# Binding a tryptophan-rich loop of a Nocardiopsis I36 peptidase inhibitor

The site on this target, a family I36 peptidase inhibitor from Nocardiopsis, posed a mixed chemical problem. Its tryptophans offered broad, water-avoiding surfaces, but they lay among charged arginines and polar backbone groups, which are costly to bury without a partner.

Target sequence: MSEVMRAAALTLGSAVLATALTSPPAHAQEPAAVEAAACSFYANSPYKSASKTVAARAGSSGCPNNWSFDVYLESSRWWGWARDSHVRWVGSSSRTLSAGCAGTHDHRLRIIGNNGAWTSGKTSSTVTLTC

Starting minibinder, 86 residues: QKYSELSSKELLKFLRKEKKKLTADELEELVNALLKNANEDRAVEVFMAFYKAGLAKRFYKVVKKNFRDKFSDSFIAFMEKKAKEQ

A model of the two together, with the target as the first chain:
Amino acid sequence: MSEVMRAAALTLGSAVLATALTSPPAHAQEPAAVEAAACSFYANSPYKSASKTVAARAGSSGCPNNWSFDVYLESSRWWGWARDSHVRWVGSSSRTLSAGCAGTHDHRLRIIGNNGAWTSGKTSSTVTLTC
Amino acid sequence: QKYSELSSKELLKFLRKEKKKLTADELEELVNALLKNANEDRAVEVFMAFYKAGLAKRFYKVVKKNFRDKFSDSFIAFMEKKAKEQ
């Protein structure tokens, strides 16, 4: 969803009665946009790493230890996206997630970062893979 | 005997027979046993049996209490939708 870090709001003055458009978005406490500019993360598209295995790589760089990341390797189902694998880390790291696969499904990798004040996420391109 | 070994068809038959007799605590114990070691595909099959038996709300309540972090956002949302239908 979110390149929300670039849209981080700054509160100026007290426009108390004009609540519709003068109020900043929810990002006024800590300038997460500044930290996000120094902290970056990614989720690459999944691929077959073996005949019955799907893998995908994610990472974070320049991220202080108040950032935590959850990464979900997912595959499509009629009811939504199934969680095939999950890892979590603090700060900067990179990991390859993998999971067994069967049949033909769409696959994607999601990374969600949280620093206590902001949550920001990225989703890889979706790929169709046959196992 | 072992709930984890029941097929979804067998589970549905059991639920239709027993649902009037299940207390909230007994239902929670049953759901916990079914989901403890279930992968998400199995968990969906289990949920659908409960839904077909008219027990989606009660199942979802247990999931929210005991399994909120185990399942994907998609599955949680799917269960919530089906629970509201009943």

All structures and effects on binding described here were computed by a structure prediction model, not measured in the laboratory. Each variant was made from, and compared with, the best design up to that point, called the reference. Mutations were always in the binder, and target residues are identified as such.

## V44F+F71Y

V44, in helix 3, rested against target W79, while the backbone of loop residue F71 hydrogen-bonded to target R83. The pair was predicted to diminish binding greatly. The variant had no reliable placement on the target, possibly because phenylalanine needed more room beside the tryptophan than valine did.

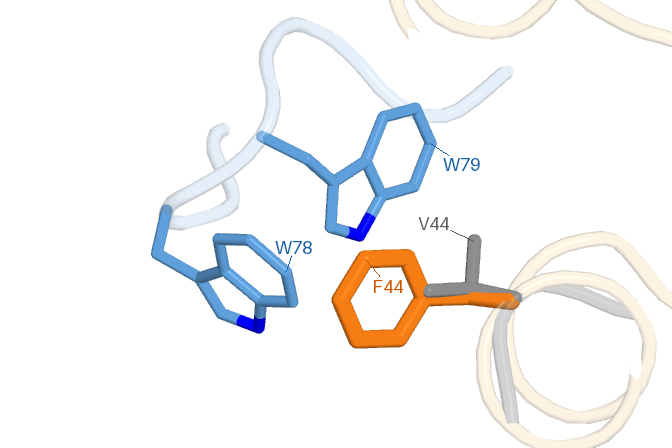
V44F overlaid on the reference pose, with the old side chain in gray, the new one in orange and target W78 and W79 in blue. These views use one predicted model apiece and draw its polar contacts as dashes; the text goes by what most predictions agree on, which may be fewer bonds.

## S74N+F78E

In helix 5, S74 touched target W79, G80 and W81 and hydrogen-bonded to the backbone of the last, while F78 lay against target W78 and W79. Predicted binding diminished sharply, and no dependable complex emerged. A carboxylate was probably a poor substitute for a ring beside two tryptophans, although the larger asparagine may also have interfered.

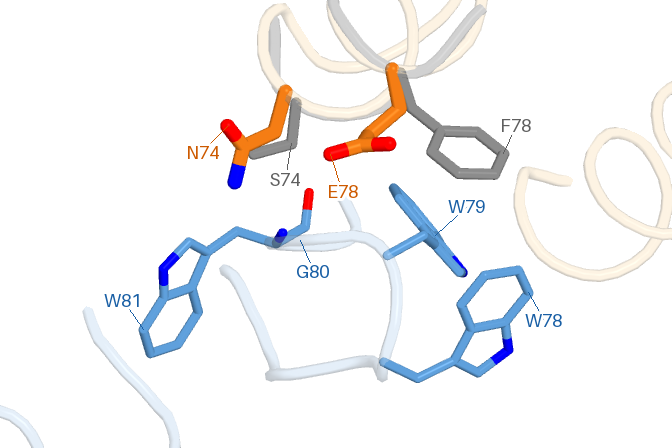
S74N+F78E overlaid on the reference pose, near target W78, W79, G80 and W81.

## E40Y+S72W

E40, in helix 3, contacted target W79 and hydrogen-bonded to the backbone of target R83. Loop residue S72 bonded to the backbone of target W81. Aromatics at both positions were predicted to diminish binding severely. The pose became uncertain, perhaps because bulky rings could not reproduce these close polar contacts.

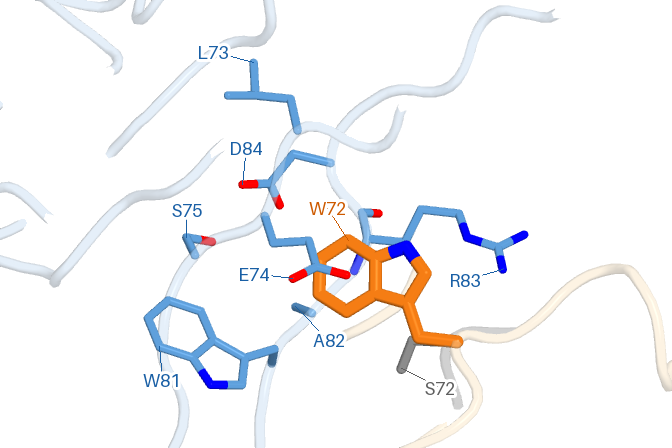
S72W overlaid on the reference pose, among target residues including E74, W81, A82 and R83.

## D69K+F78N

The backbone of loop residue D69 bonded to target R83, and F78 covered target W78 and W79. This variant was predicted to diminish binding greatly, and it could not be placed with confidence. Loss of aromatic surface was a plausible cause, as was a new positive charge near the arginine.

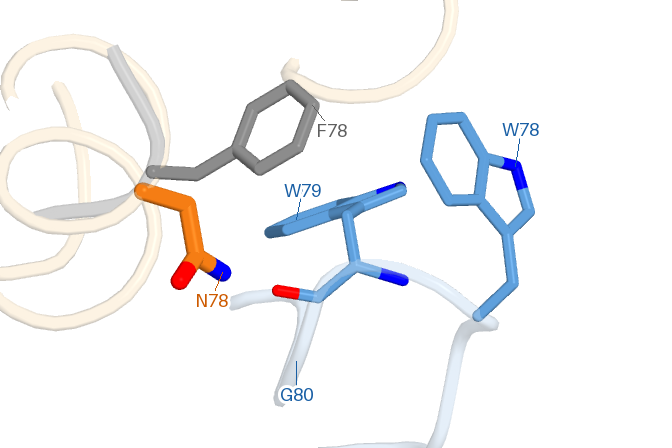
F78N overlaid on the reference pose, beside target W78, W79 and G80.

## K9A+K36E+E40D

K9 in helix 1 and K36 in helix 2 had no persistent target contact, whereas E40 met target W79 and the backbone of target R83. Together the mutations were predicted to boost binding, and the variant became the reference.

D40 kept both contacts and added target A82. Elsewhere, binder S72 gained contact with target R83, while binder S74 lost its packing against target W79 and W81. The shorter acid may have fitted more closely, but replacing the lysines also made the binder less positive, which could suit an arginine-bearing site.

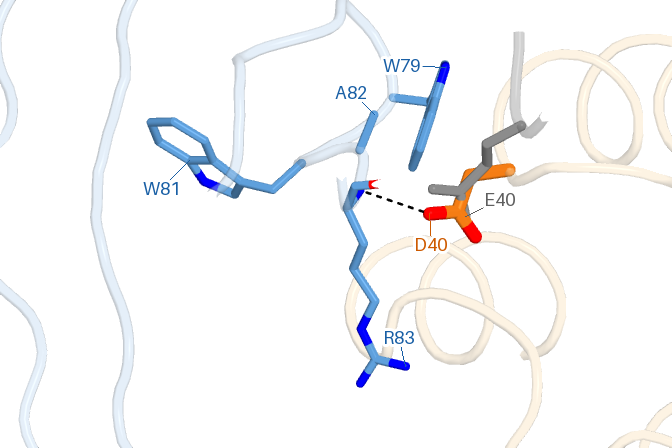
E40D with target W79, W81, A82 and R83.

## V44K+F78W

V44 and F78 both lay against target W79, with F78 also reaching target W78. Their replacement was predicted to diminish binding markedly. No trustworthy pose remained. Lysine may have brought charge into a nonpolar contact, and tryptophan may have been too large for position 78.

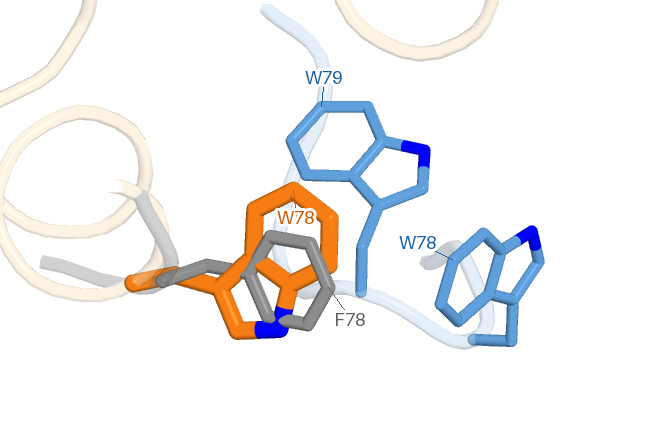
F78W overlaid on the reference pose, next to target W78 and W79.

## M48Y+F71E+S74I

M48, in helix 3, touched target W78. F71 bonded through its backbone to target R83, and S74 bonded to the backbone of target W81. Modelled binding diminished steeply, leaving the interface unresolved. Isoleucine lacks serine's hydroxyl, which offered one explanation, but either accompanying mutation could have contributed.

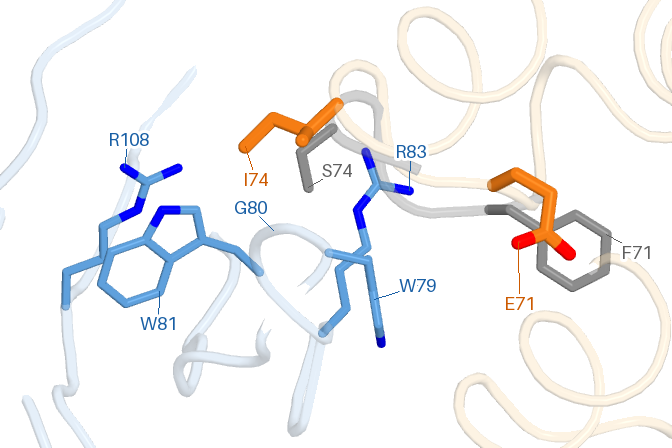
S74I+F71E overlaid on the reference pose, with target W79, G80, W81, R83 and R108.

## F71D+F75I

F71 made its main-chain bond to target R83, and F75, in helix 5, sat against target W79. Removing both rings was predicted to diminish binding greatly, with no convincing docked arrangement. An acid near the arginine did not appear to compensate, perhaps because the rings supported the local fold as well as the interface.

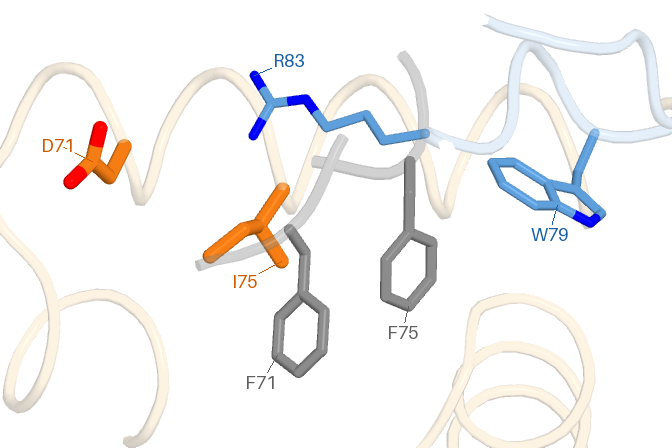
F71D+F75I overlaid on the reference pose, near target W79 and R83.

## D40F+F71Y

D40 touched target W79 and A82, and both D40 and F71 hydrogen-bonded with target R83. The prediction was for greatly diminished binding and an ill-defined complex. A phenylalanine side chain cannot accept a hydrogen bond as aspartate does, which may have mattered, although the effect of F71Y was not separable.

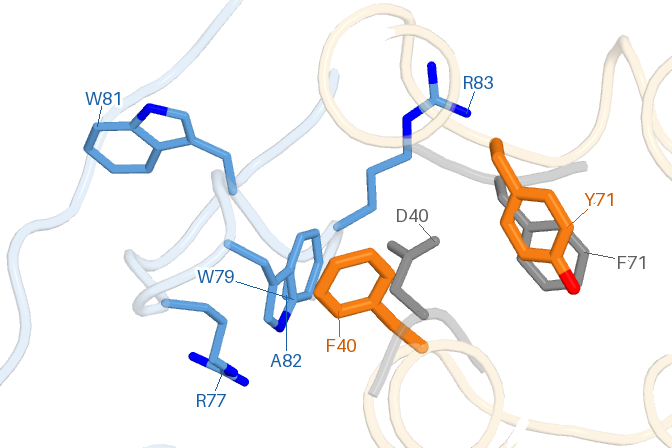
D40F+F71Y overlaid on the reference pose, with target R77, W79, W81, A82 and R83.

## D40S+F71M+F75W

D40 and F75 both contacted target W79, while D40 and F71 bonded to target R83. These mutations were predicted to diminish binding severely, and the binder's position was uncertain. Serine may have been too short to replace aspartate, or the larger ring at 75 may have crowded the target tryptophan.

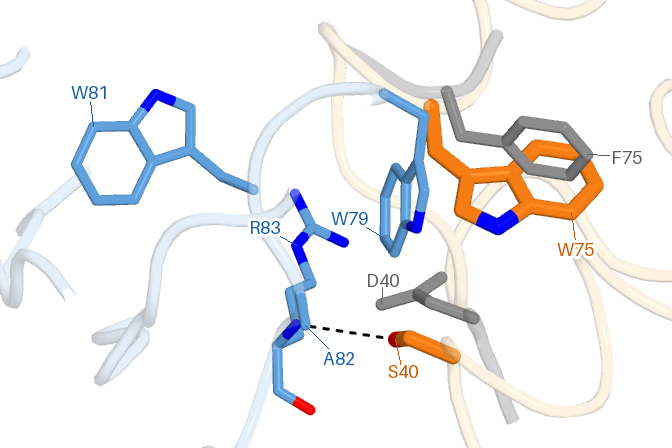
D40S+F75W with target W79, W81, A82 and R83.

## S72Q+D73E+F75Y

S72 bonded to the backbone of target W81 and touched target R83. In helix 5, D73 formed a salt bridge with target R110, and F75 met target W79. Predicted binding diminished greatly, without a reliable pose. Each mutation enlarged a side chain, suggesting that this patch had little spare room.

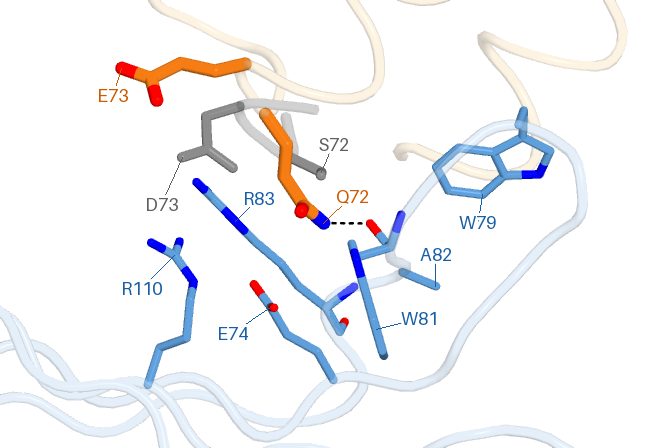
S72Q+D73E with target E74, W79, W81, A82, R83 and R110.

## D41E+V44F

D41, in helix 3, lay against target R77 and formed a salt bridge with it, while V44 contacted target W79. The combination was predicted to diminish binding sharply and gave no credible complex. Because glutamate retained the charge, crowding by phenylalanine seemed the likelier cause, though V44F was never tested alone.

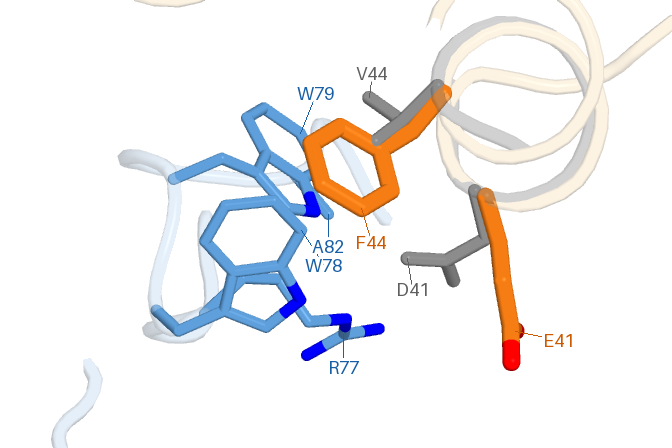
D41E+V44F overlaid on the reference pose, with target R77, W78, W79 and A82.

## D41E+F71L

D41 paired with target R77, and the F71 backbone with target R83. This variant was predicted to diminish binding and was not retained.

E41 preserved the packing and salt bridge, but L71 only grazed target R83. That arginine instead gained a salt bridge with binder D40 and a hydrogen bond with the backbone of binder K70. The shift suggested that the F71 ring helped position its loop, even though the original bond came from the main chain.

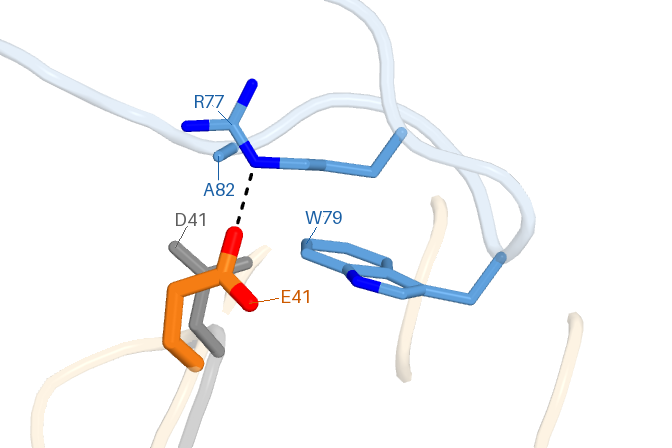
D41E with target R77, W79 and A82.

## R68A+F78Y

Loop residue R68 made no lasting target contact, while F78 lay against target W78 and W79. Predicted binding was boosted, and both mutations were carried forward.

Y78 kept only the contact with target W78, while binder S72 and S74 gained packing against target W79. Tyrosine may have preserved the aromatic contact while letting the serines settle closer. Removing the positive charge of R68 could also have helped.

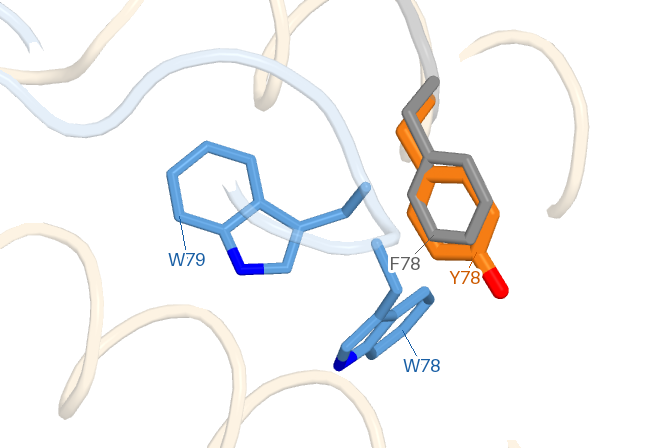
F78Y with target W78 and W79.

## D69E+F71S

Within the binder loop, D69 now only brushed target R83, while F71 kept its backbone bond to that residue. Changing both was predicted to diminish binding greatly, and no pose could be trusted. A small polar residue at 71 may have left the loop poorly supported.

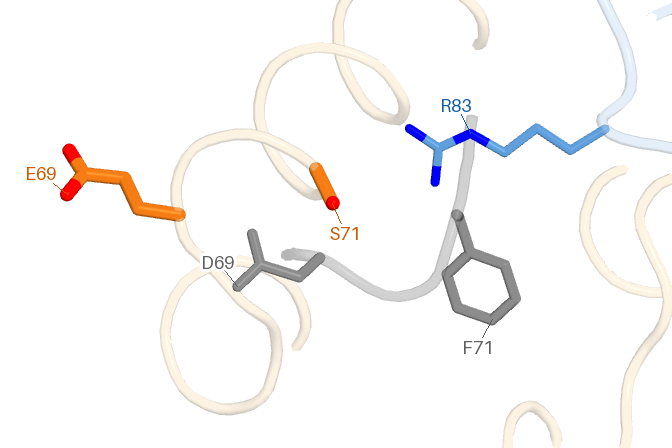
F71S+D69E overlaid on the reference pose, beside target R83.

## M48Q+I76F

M48 had only marginal contact with target W78 in this reference, and I76, in helix 5, had no consistent target partner. The pair was predicted to boost binding and formed the new reference.

Q48 rested against target W78, whereas F76 still made no steady contact. Glutamine's flat amide may have suited a partly exposed ring, or phenylalanine may have improved packing within the binder. Neither mutation could be credited alone.

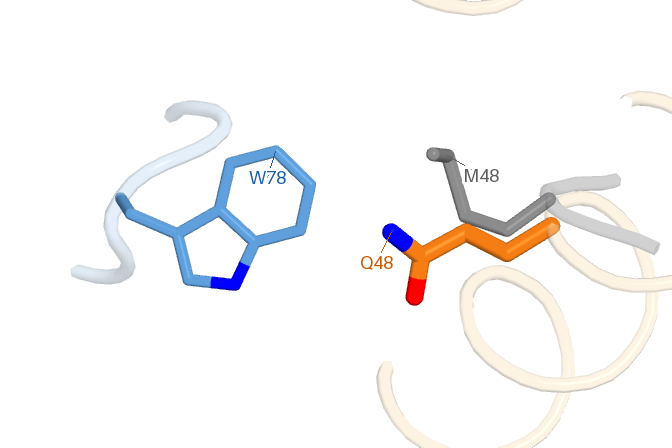
M48Q with target W78.

## L34N+A77K

Neither L34 in helix 2 nor A77 in helix 5 touched the target consistently. Predicted binding was essentially unchanged, so the reference was kept. The new residues also lacked steady contacts, which probably explained the tolerance, although binder D41 lost its packing against target R77.

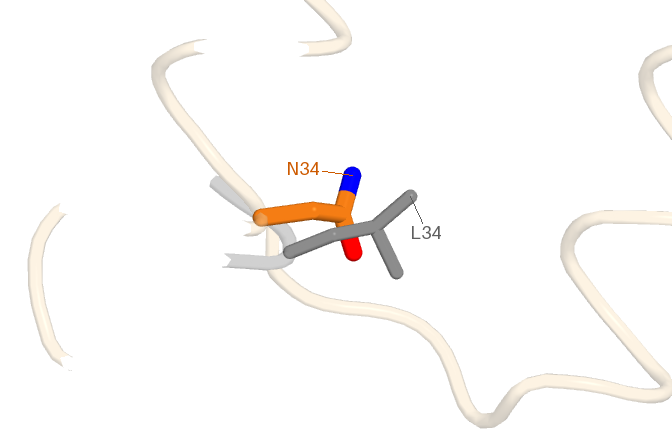
L34N, with no target residue close enough to be drawn.

## K9A+K36E+E40D+M48Q+R68A+I76F+F78Y

The best design overall arose with the M48Q+I76F variant. Its accumulated mutations were predicted to boost binding greatly over the start, and its interface was modelled with confidence.

Final sequence: QKYSELSSAELLKFLRKEKKKLTADELEELVNALLENANDDRAVEVFQAFYKAGLAKRFYKVVKKNFADKFSDSFFAYMEKKAKEQ

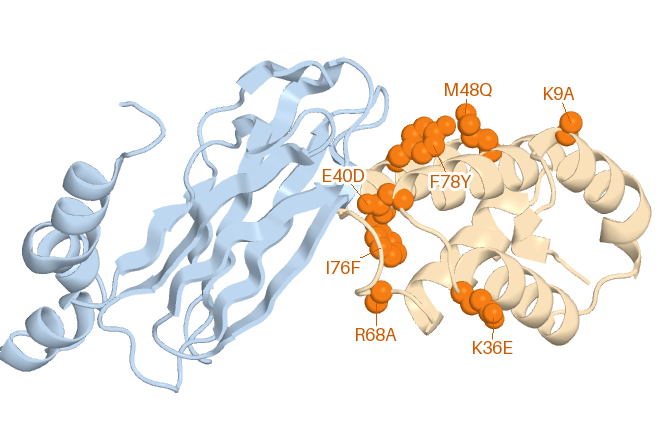
The whole final complex, with the target in pale blue, the binder in pale orange and side chains that differ from the start as orange spheres.

The predictions favored a binder that fitted closely around target W78 and W79, using a compact nonpolar V44, aromatic F75 and Y78, and a neutral polar Q48. Short polar side chains served the target backbone, with binder D40 bonding to target R83, and binder S72 and S74 to target W81. Binder acids D41 and D73 paired with target R77 and R110, respectively, although D73 also lay near the like charge of target E74. Binder F71 bonded to target R83 through its backbone, yet every variant that replaced it fared worse.

Because mutations always came in groups, preferences at single positions remained inferences. Within that limit, the predictions favored keeping phenylalanine at 71 and 75 and a phenylalanine-sized ring at 78. They disfavored bulk or charge at 44, aromatics at 40, and larger side chains in place of the serines at 72 and 74.